A binder at this site had to cover exposed aromatic and aliphatic side chains while also accommodating the charged groups, polar loops and backbone carbonyls beside them. The target was a class II aldolase/adducin N-terminal domain-containing protein from Gammaproteobacteria, and its partner was a 93-residue minibinder.

Target sequence: MNAKEQLVLYYRLLCQHSLNDSHSGNGSMRLDDTFIITKTGACADTIQPDELITCQFEQTLPAKASLDAGIHRTIYQAQNTCQAVLHAHNPYTIALTLNSNQFCPVDFEGRLYFGDLEVITCEEDNYLDVMPNRIAESLKKQPIAIVQSHGVYAAADNIELAYKWLRSIEQSAKIKWLAQQV

Starting binder: GRFRSDEELTEFMVDVIRRFREQGGDLSAYAARIAPYAAALRHIEERGESAASVMASATDDQKYAIQRLFRIALFEDPDFSAVAYRSFAEFMQ

Every structure and binding verdict here came from computation, with nothing measured in the lab.

In the starting model, binder helix 5 ran across the target's K140, P143, D157 and W165, while helix 6 covered the patch around F108 and L112. Edits below always refer to the binder, and each round started from the running best.

In round 1, the F88L change was predicted to hurt binding badly. Binder F88, on helix 6, had rested against target F108, R111 and L112, and leucine no longer reached R111. Binder A89 also came off target F108, and binder R68 lost its hydrogen bond to the target's K140 backbone. The smaller side chain may have changed how this version of the binder sat, and F88 stayed.

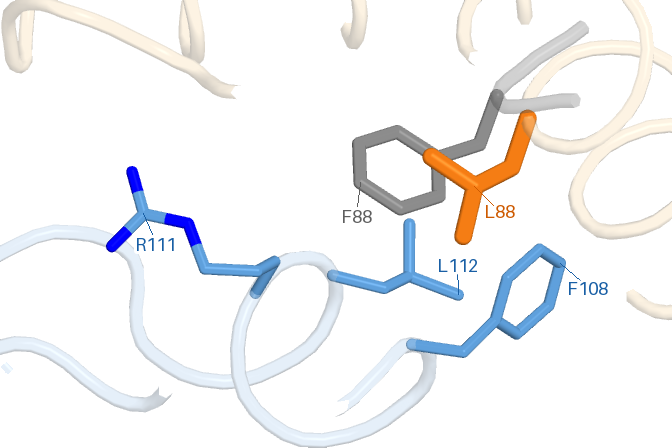
F88L beside target F108, R111 and L112, with the old side chain in gray, the new one in orange and target residues in blue. Here and below, any dashes link polar atoms that lie close in one sampled model; the text counts only contacts that most of the models share.

Predicted binding after Y37K, in round 2, was about the same. The tyrosine on helix 3 had hydrogen-bonded to target D157, whereas lysine found no lasting partner despite its complementary charge. That bond seemed dispensable, but the edit was not kept.

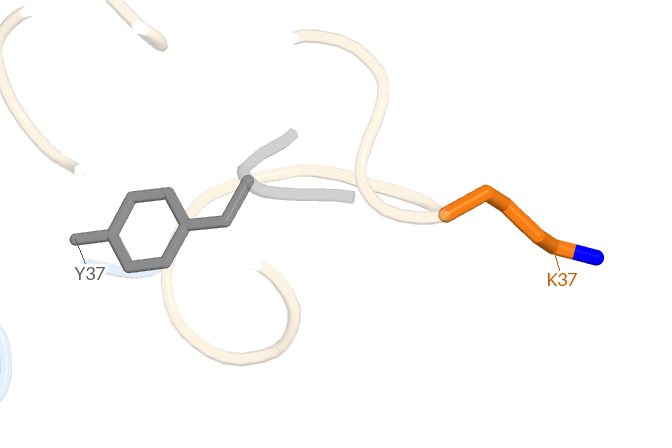
Y37K, with the old binder laid onto the new pose and no target residue close enough to draw.

Round 3's M13F variant was expected to bind more tightly than the running best, and it was carried forward. Methionine at this helix 1 position had made no steady contact, and phenylalanine only grazed target L112, while binder R2 slipped off target C104. The ring may have firmed up the binder's own packing, but the contacts did little to explain the gain.

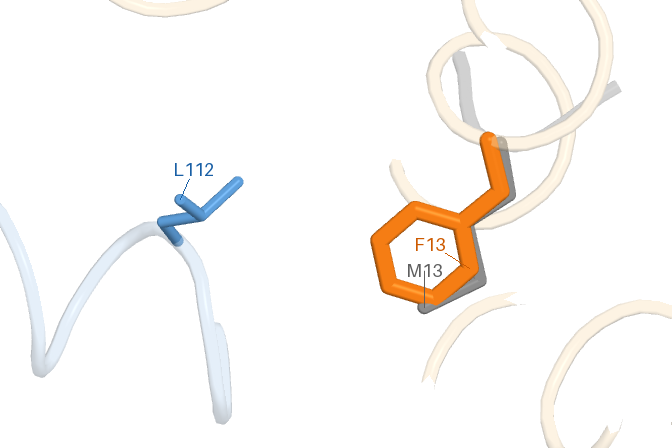
M13F with target L112.

Round 4 compared R2W with the running best, and the computed outcome was flat. Arginine in the N-terminal loop had formed a salt bridge with target D116, while tryptophan lay against target D107, F108 and R111. New packing plausibly offset the lost charge pair, and R2 remained.

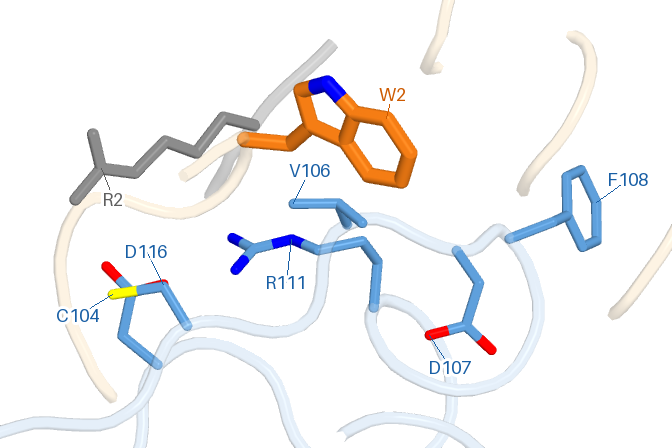
R2W among target C104, V106, D107, F108, R111 and D116.

With F75M in round 5, the modelled binder performed like the running best. On helix 5, phenylalanine had touched target E160, L161 and K164. Methionine kept L161 and K164 and exchanged E160 for Y113 and W165. Binder L74 gained target L112, and binder Y37 lost its bond to target D157. Either hydrophobic side chain apparently suited this surface, and F75 was retained.

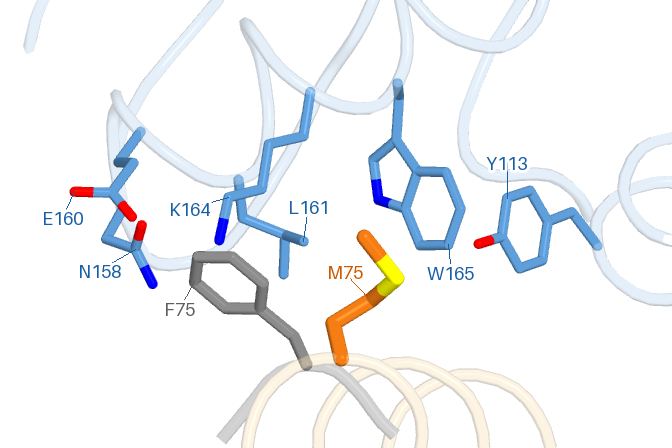
F75M with target Y113, N158, E160, L161, K164 and W165.

In round 6, the Y85G change was predicted to damage binding severely and was dropped. The helix 6 tyrosine had packed against target F108, E109 and L112 and hydrogen-bonded to E109 and Y113. With glycine, the binder could not be placed reliably. Glycine offers no side chain to pack and tends to destabilize helices, so either effect could have contributed.

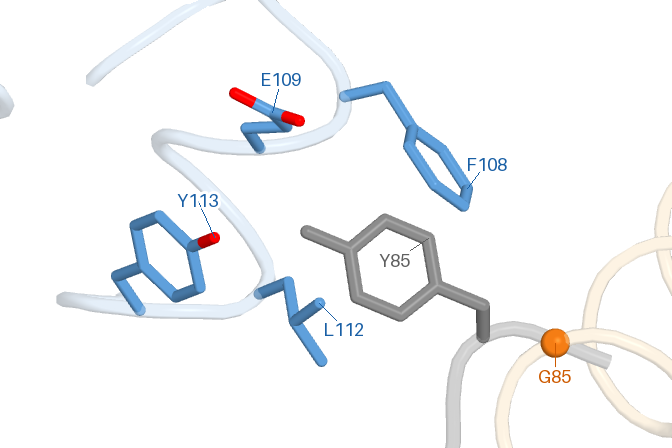
Y85G with target F108, E109, L112 and Y113.

Computed binding after R71L+E76Q, in round 7, was far weaker, and neither helix 5 edit was kept. Leucine preserved the arginine's packing on target P143 and W165 but could not replace its hydrogen bond to the Y113 backbone. Binder position 76 only brushed target N158 before and after, while binder F70 replaced F12 against target L112. The lost bond was the likelier cause, although this pair alone could not establish that.

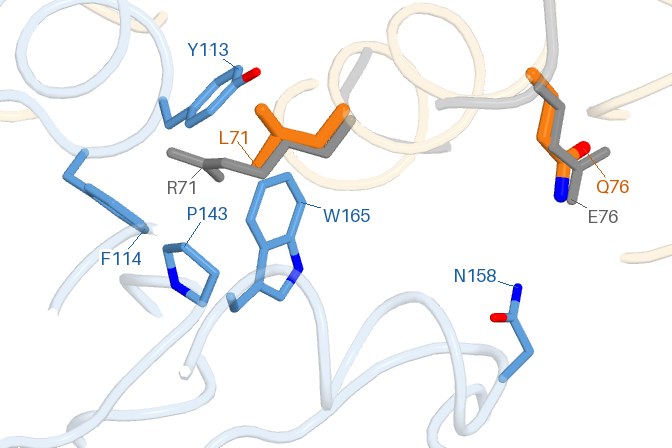
R71L+E76Q with target Y113, F114, P143, N158 and W165.

Round 8's Y85F variant was expected to bind about as well as the running best. Removing the hydroxyl cost the hydrogen bonds to target E109 and Y113, but the ring sat against F108, L112 and Y113. Binder F12 also lost contact with target L112. The hydroxyl therefore seemed to add little, though Y85 stayed.

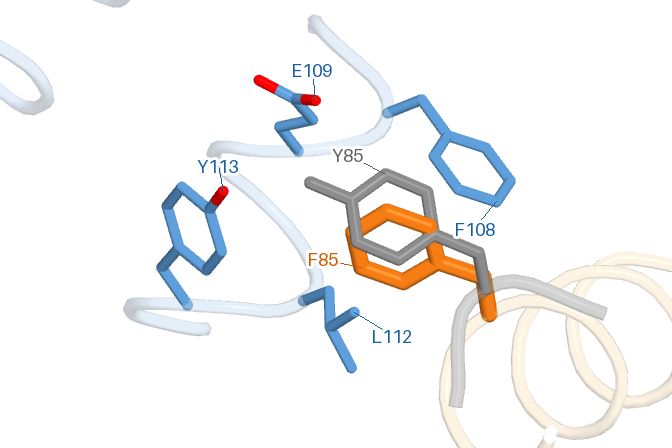
Y85F with target F108, E109, L112 and Y113.

Round 9 set I34Y+R71D against the running best, with a strongly negative computed outcome. Binder I34, in a loop, had lain by target T81 and D157, and binder R71 had bonded to the target's Y113 backbone. No trustworthy bound arrangement emerged for the variant. Aspartate is short and cannot donate that bond, and tyrosine might have crowded the loop, but their effects could not be separated. Both were discarded.

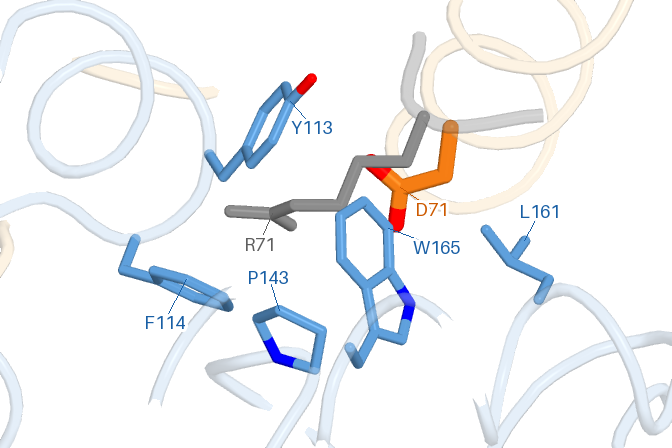
R71D with target Y113, F114, P143, L161 and W165.

With F13L in round 10, the binder underperformed the running best in the prediction, so F13 remained. Leucine lost the light touch on target L112, and neighboring binder F12 came away from it too, although binder R2 regained target C104. Since phenylalanine beat both methionine and leucine, an aromatic ring here may have helped position helix 1.

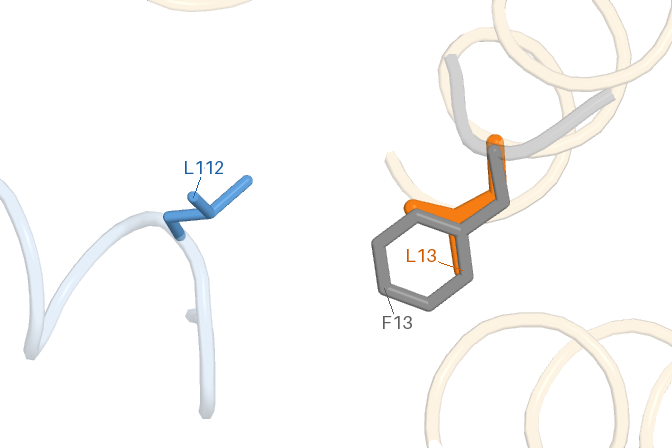
F13L with target L112.

In round 11, the D6V change was predicted to help binding and was adopted. The helix 1 aspartate had just reached target D116, a like charge, whereas valine packed against target K141. Binder F3 gained a backbone-to-backbone hydrogen bond with target D116, and binder L9 settled onto target F114. Relieving charge repulsion probably let this end of the binder move closer.

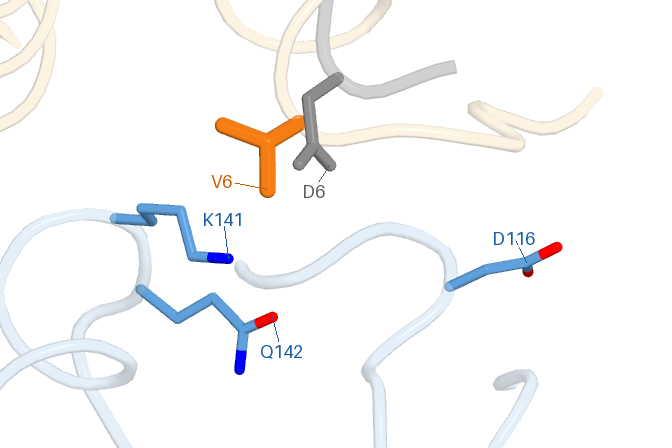
D6V with target D116, K141 and Q142.

Modelled binding after I34M+Q67R, in round 12, was stronger, and both edits were carried forward. Isoleucine had by then only skimmed target T81 and D157, while methionine packed on T81. On helix 5, glutamine had bonded to the target's K141 backbone. Arginine bonded to the backbones of both K140 and K141 and lay against K141, as suits a long side chain with several donors. Binder Y64 left target K141, packed on Q79 and hydrogen-bonded to Q79 and T81. Neither edit could be credited alone.

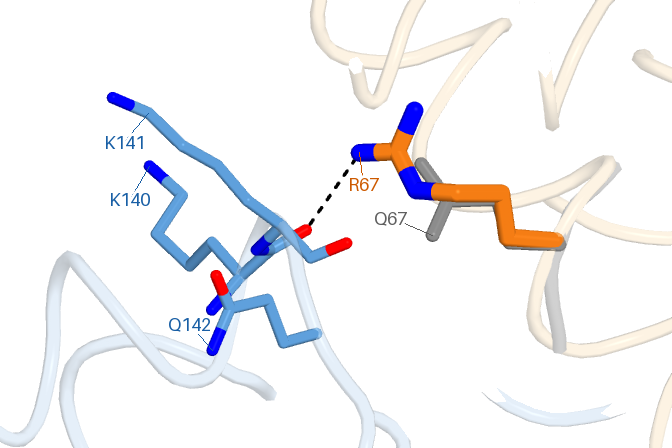
Q67R with target K140, K141 and Q142.

Round 13's Y85T+F88A variant was expected to match the running best and was not adopted. Of the tyrosine's partners, threonine kept only target F108. Alanine kept F108 and L112 but lost R111, which binder M92 picked up. This tolerance was surprising after F88L and Y85G. Contacts gained in the intervening rounds may have reduced the dependence on helix 6, but that explanation went untested.

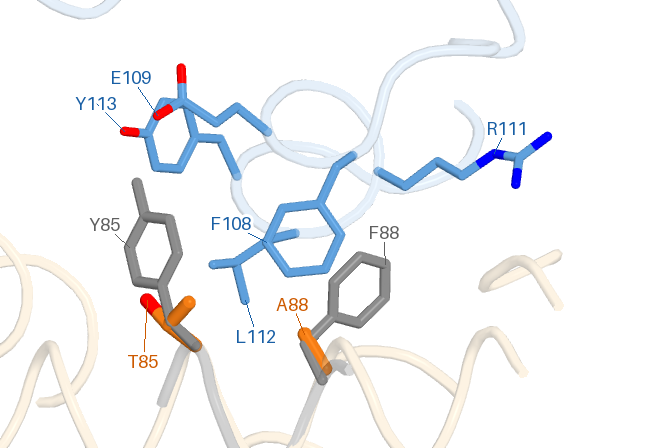
Y85T+F88A with target F108, E109, R111, L112 and Y113.

Round 14 compared R71L alone with the running best, and the computed outcome was sharply negative. Packing on target P143 and W165 again survived while the Y113 backbone bond disappeared. Binder R68 also shifted, giving up target Q79, T81 and A156 for a bond to the A155 backbone. R71L thus did heavy damage without E76Q, suggesting that hydrophobic packing could not replace arginine's polar tip. R71 stayed.

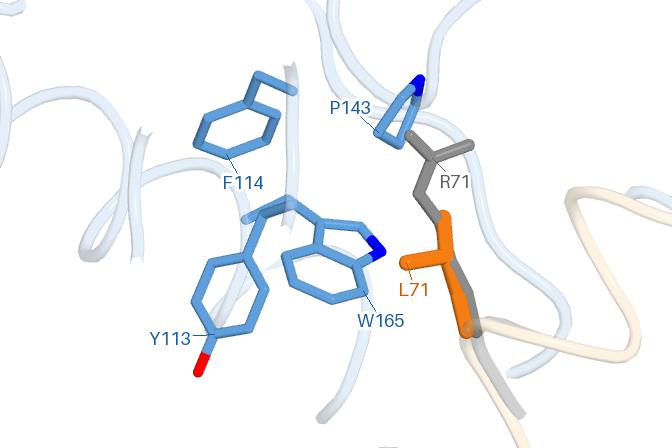
R71L with target Y113, F114, P143 and W165.

With R67M in round 15, the binder was predicted to perform like the running best, and R67 was retained. Methionine still packed on target K141 but lost the backbone bonds to K140 and K141. Binder M34, P36 and Y64 gained packing on target Q83, T81 and K141, respectively. Meanwhile, binder Y64 left target Q79 and binder Y37 stopped packing on target D157. The bonds from position 67 appeared replaceable, which cautioned against crediting them for round 12.

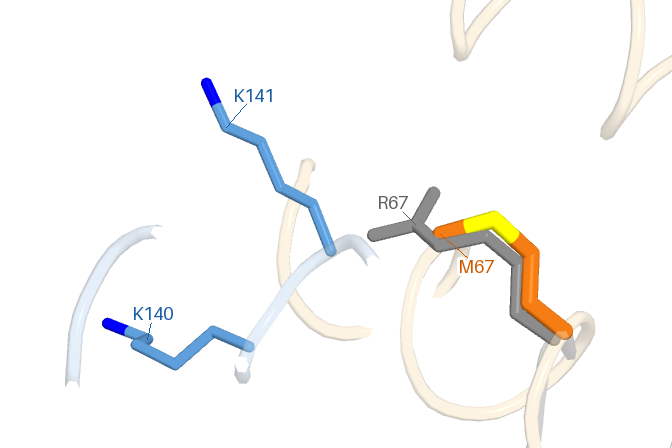
R67M with target K140 and K141.

The best design overall came from round 12 and carried D6V+M13F+I34M+Q67R. It was predicted to bind far better than the start, with a confidently modelled interface.

Final binder: GRFRSVEELTEFFVDVIRRFREQGGDLSAYAARMAPYAAALRHIEERGESAASVMASATDDQKYAIRRLFRIALFEDPDFSAVAYRSFAEFMQ

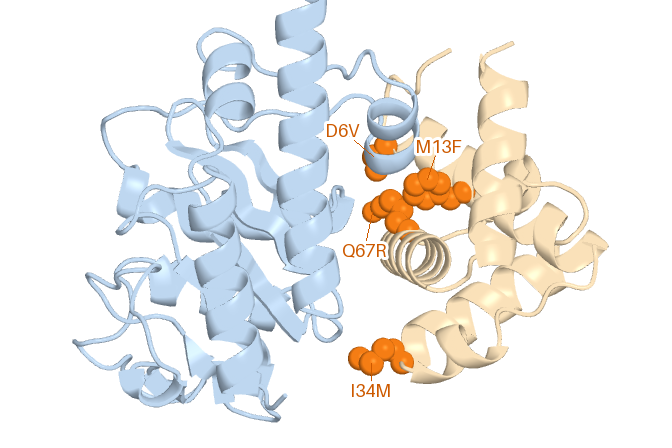
The whole final complex, with the target in pale blue, the binder in pale orange and side chains that differ from the start as orange spheres.

Taken together, the predictions favored arginine at binder position 71, lying on target P143 and W165 and bonding to the Y113 backbone. Around it, binder Y64 and R68 supplied polar contacts to target Q79 and T81, and position 75 accepted phenylalanine or methionine. M34 was favored together with a long side chain at 67, either arginine or methionine. On helix 1, the models preferred phenylalanine at 13, and valine over aspartate at 6, near target D116.

The target's F108 and L112 patch was reliably served by aromatic rings at binder 85 and 88, although threonine and alanine together were tolerated in the improved background. The choices predicted to be worth avoiding were leucine at 71 or 13, the I34Y+R71D pair and, at least in the earlier backgrounds, glycine at 85 or leucine at 88.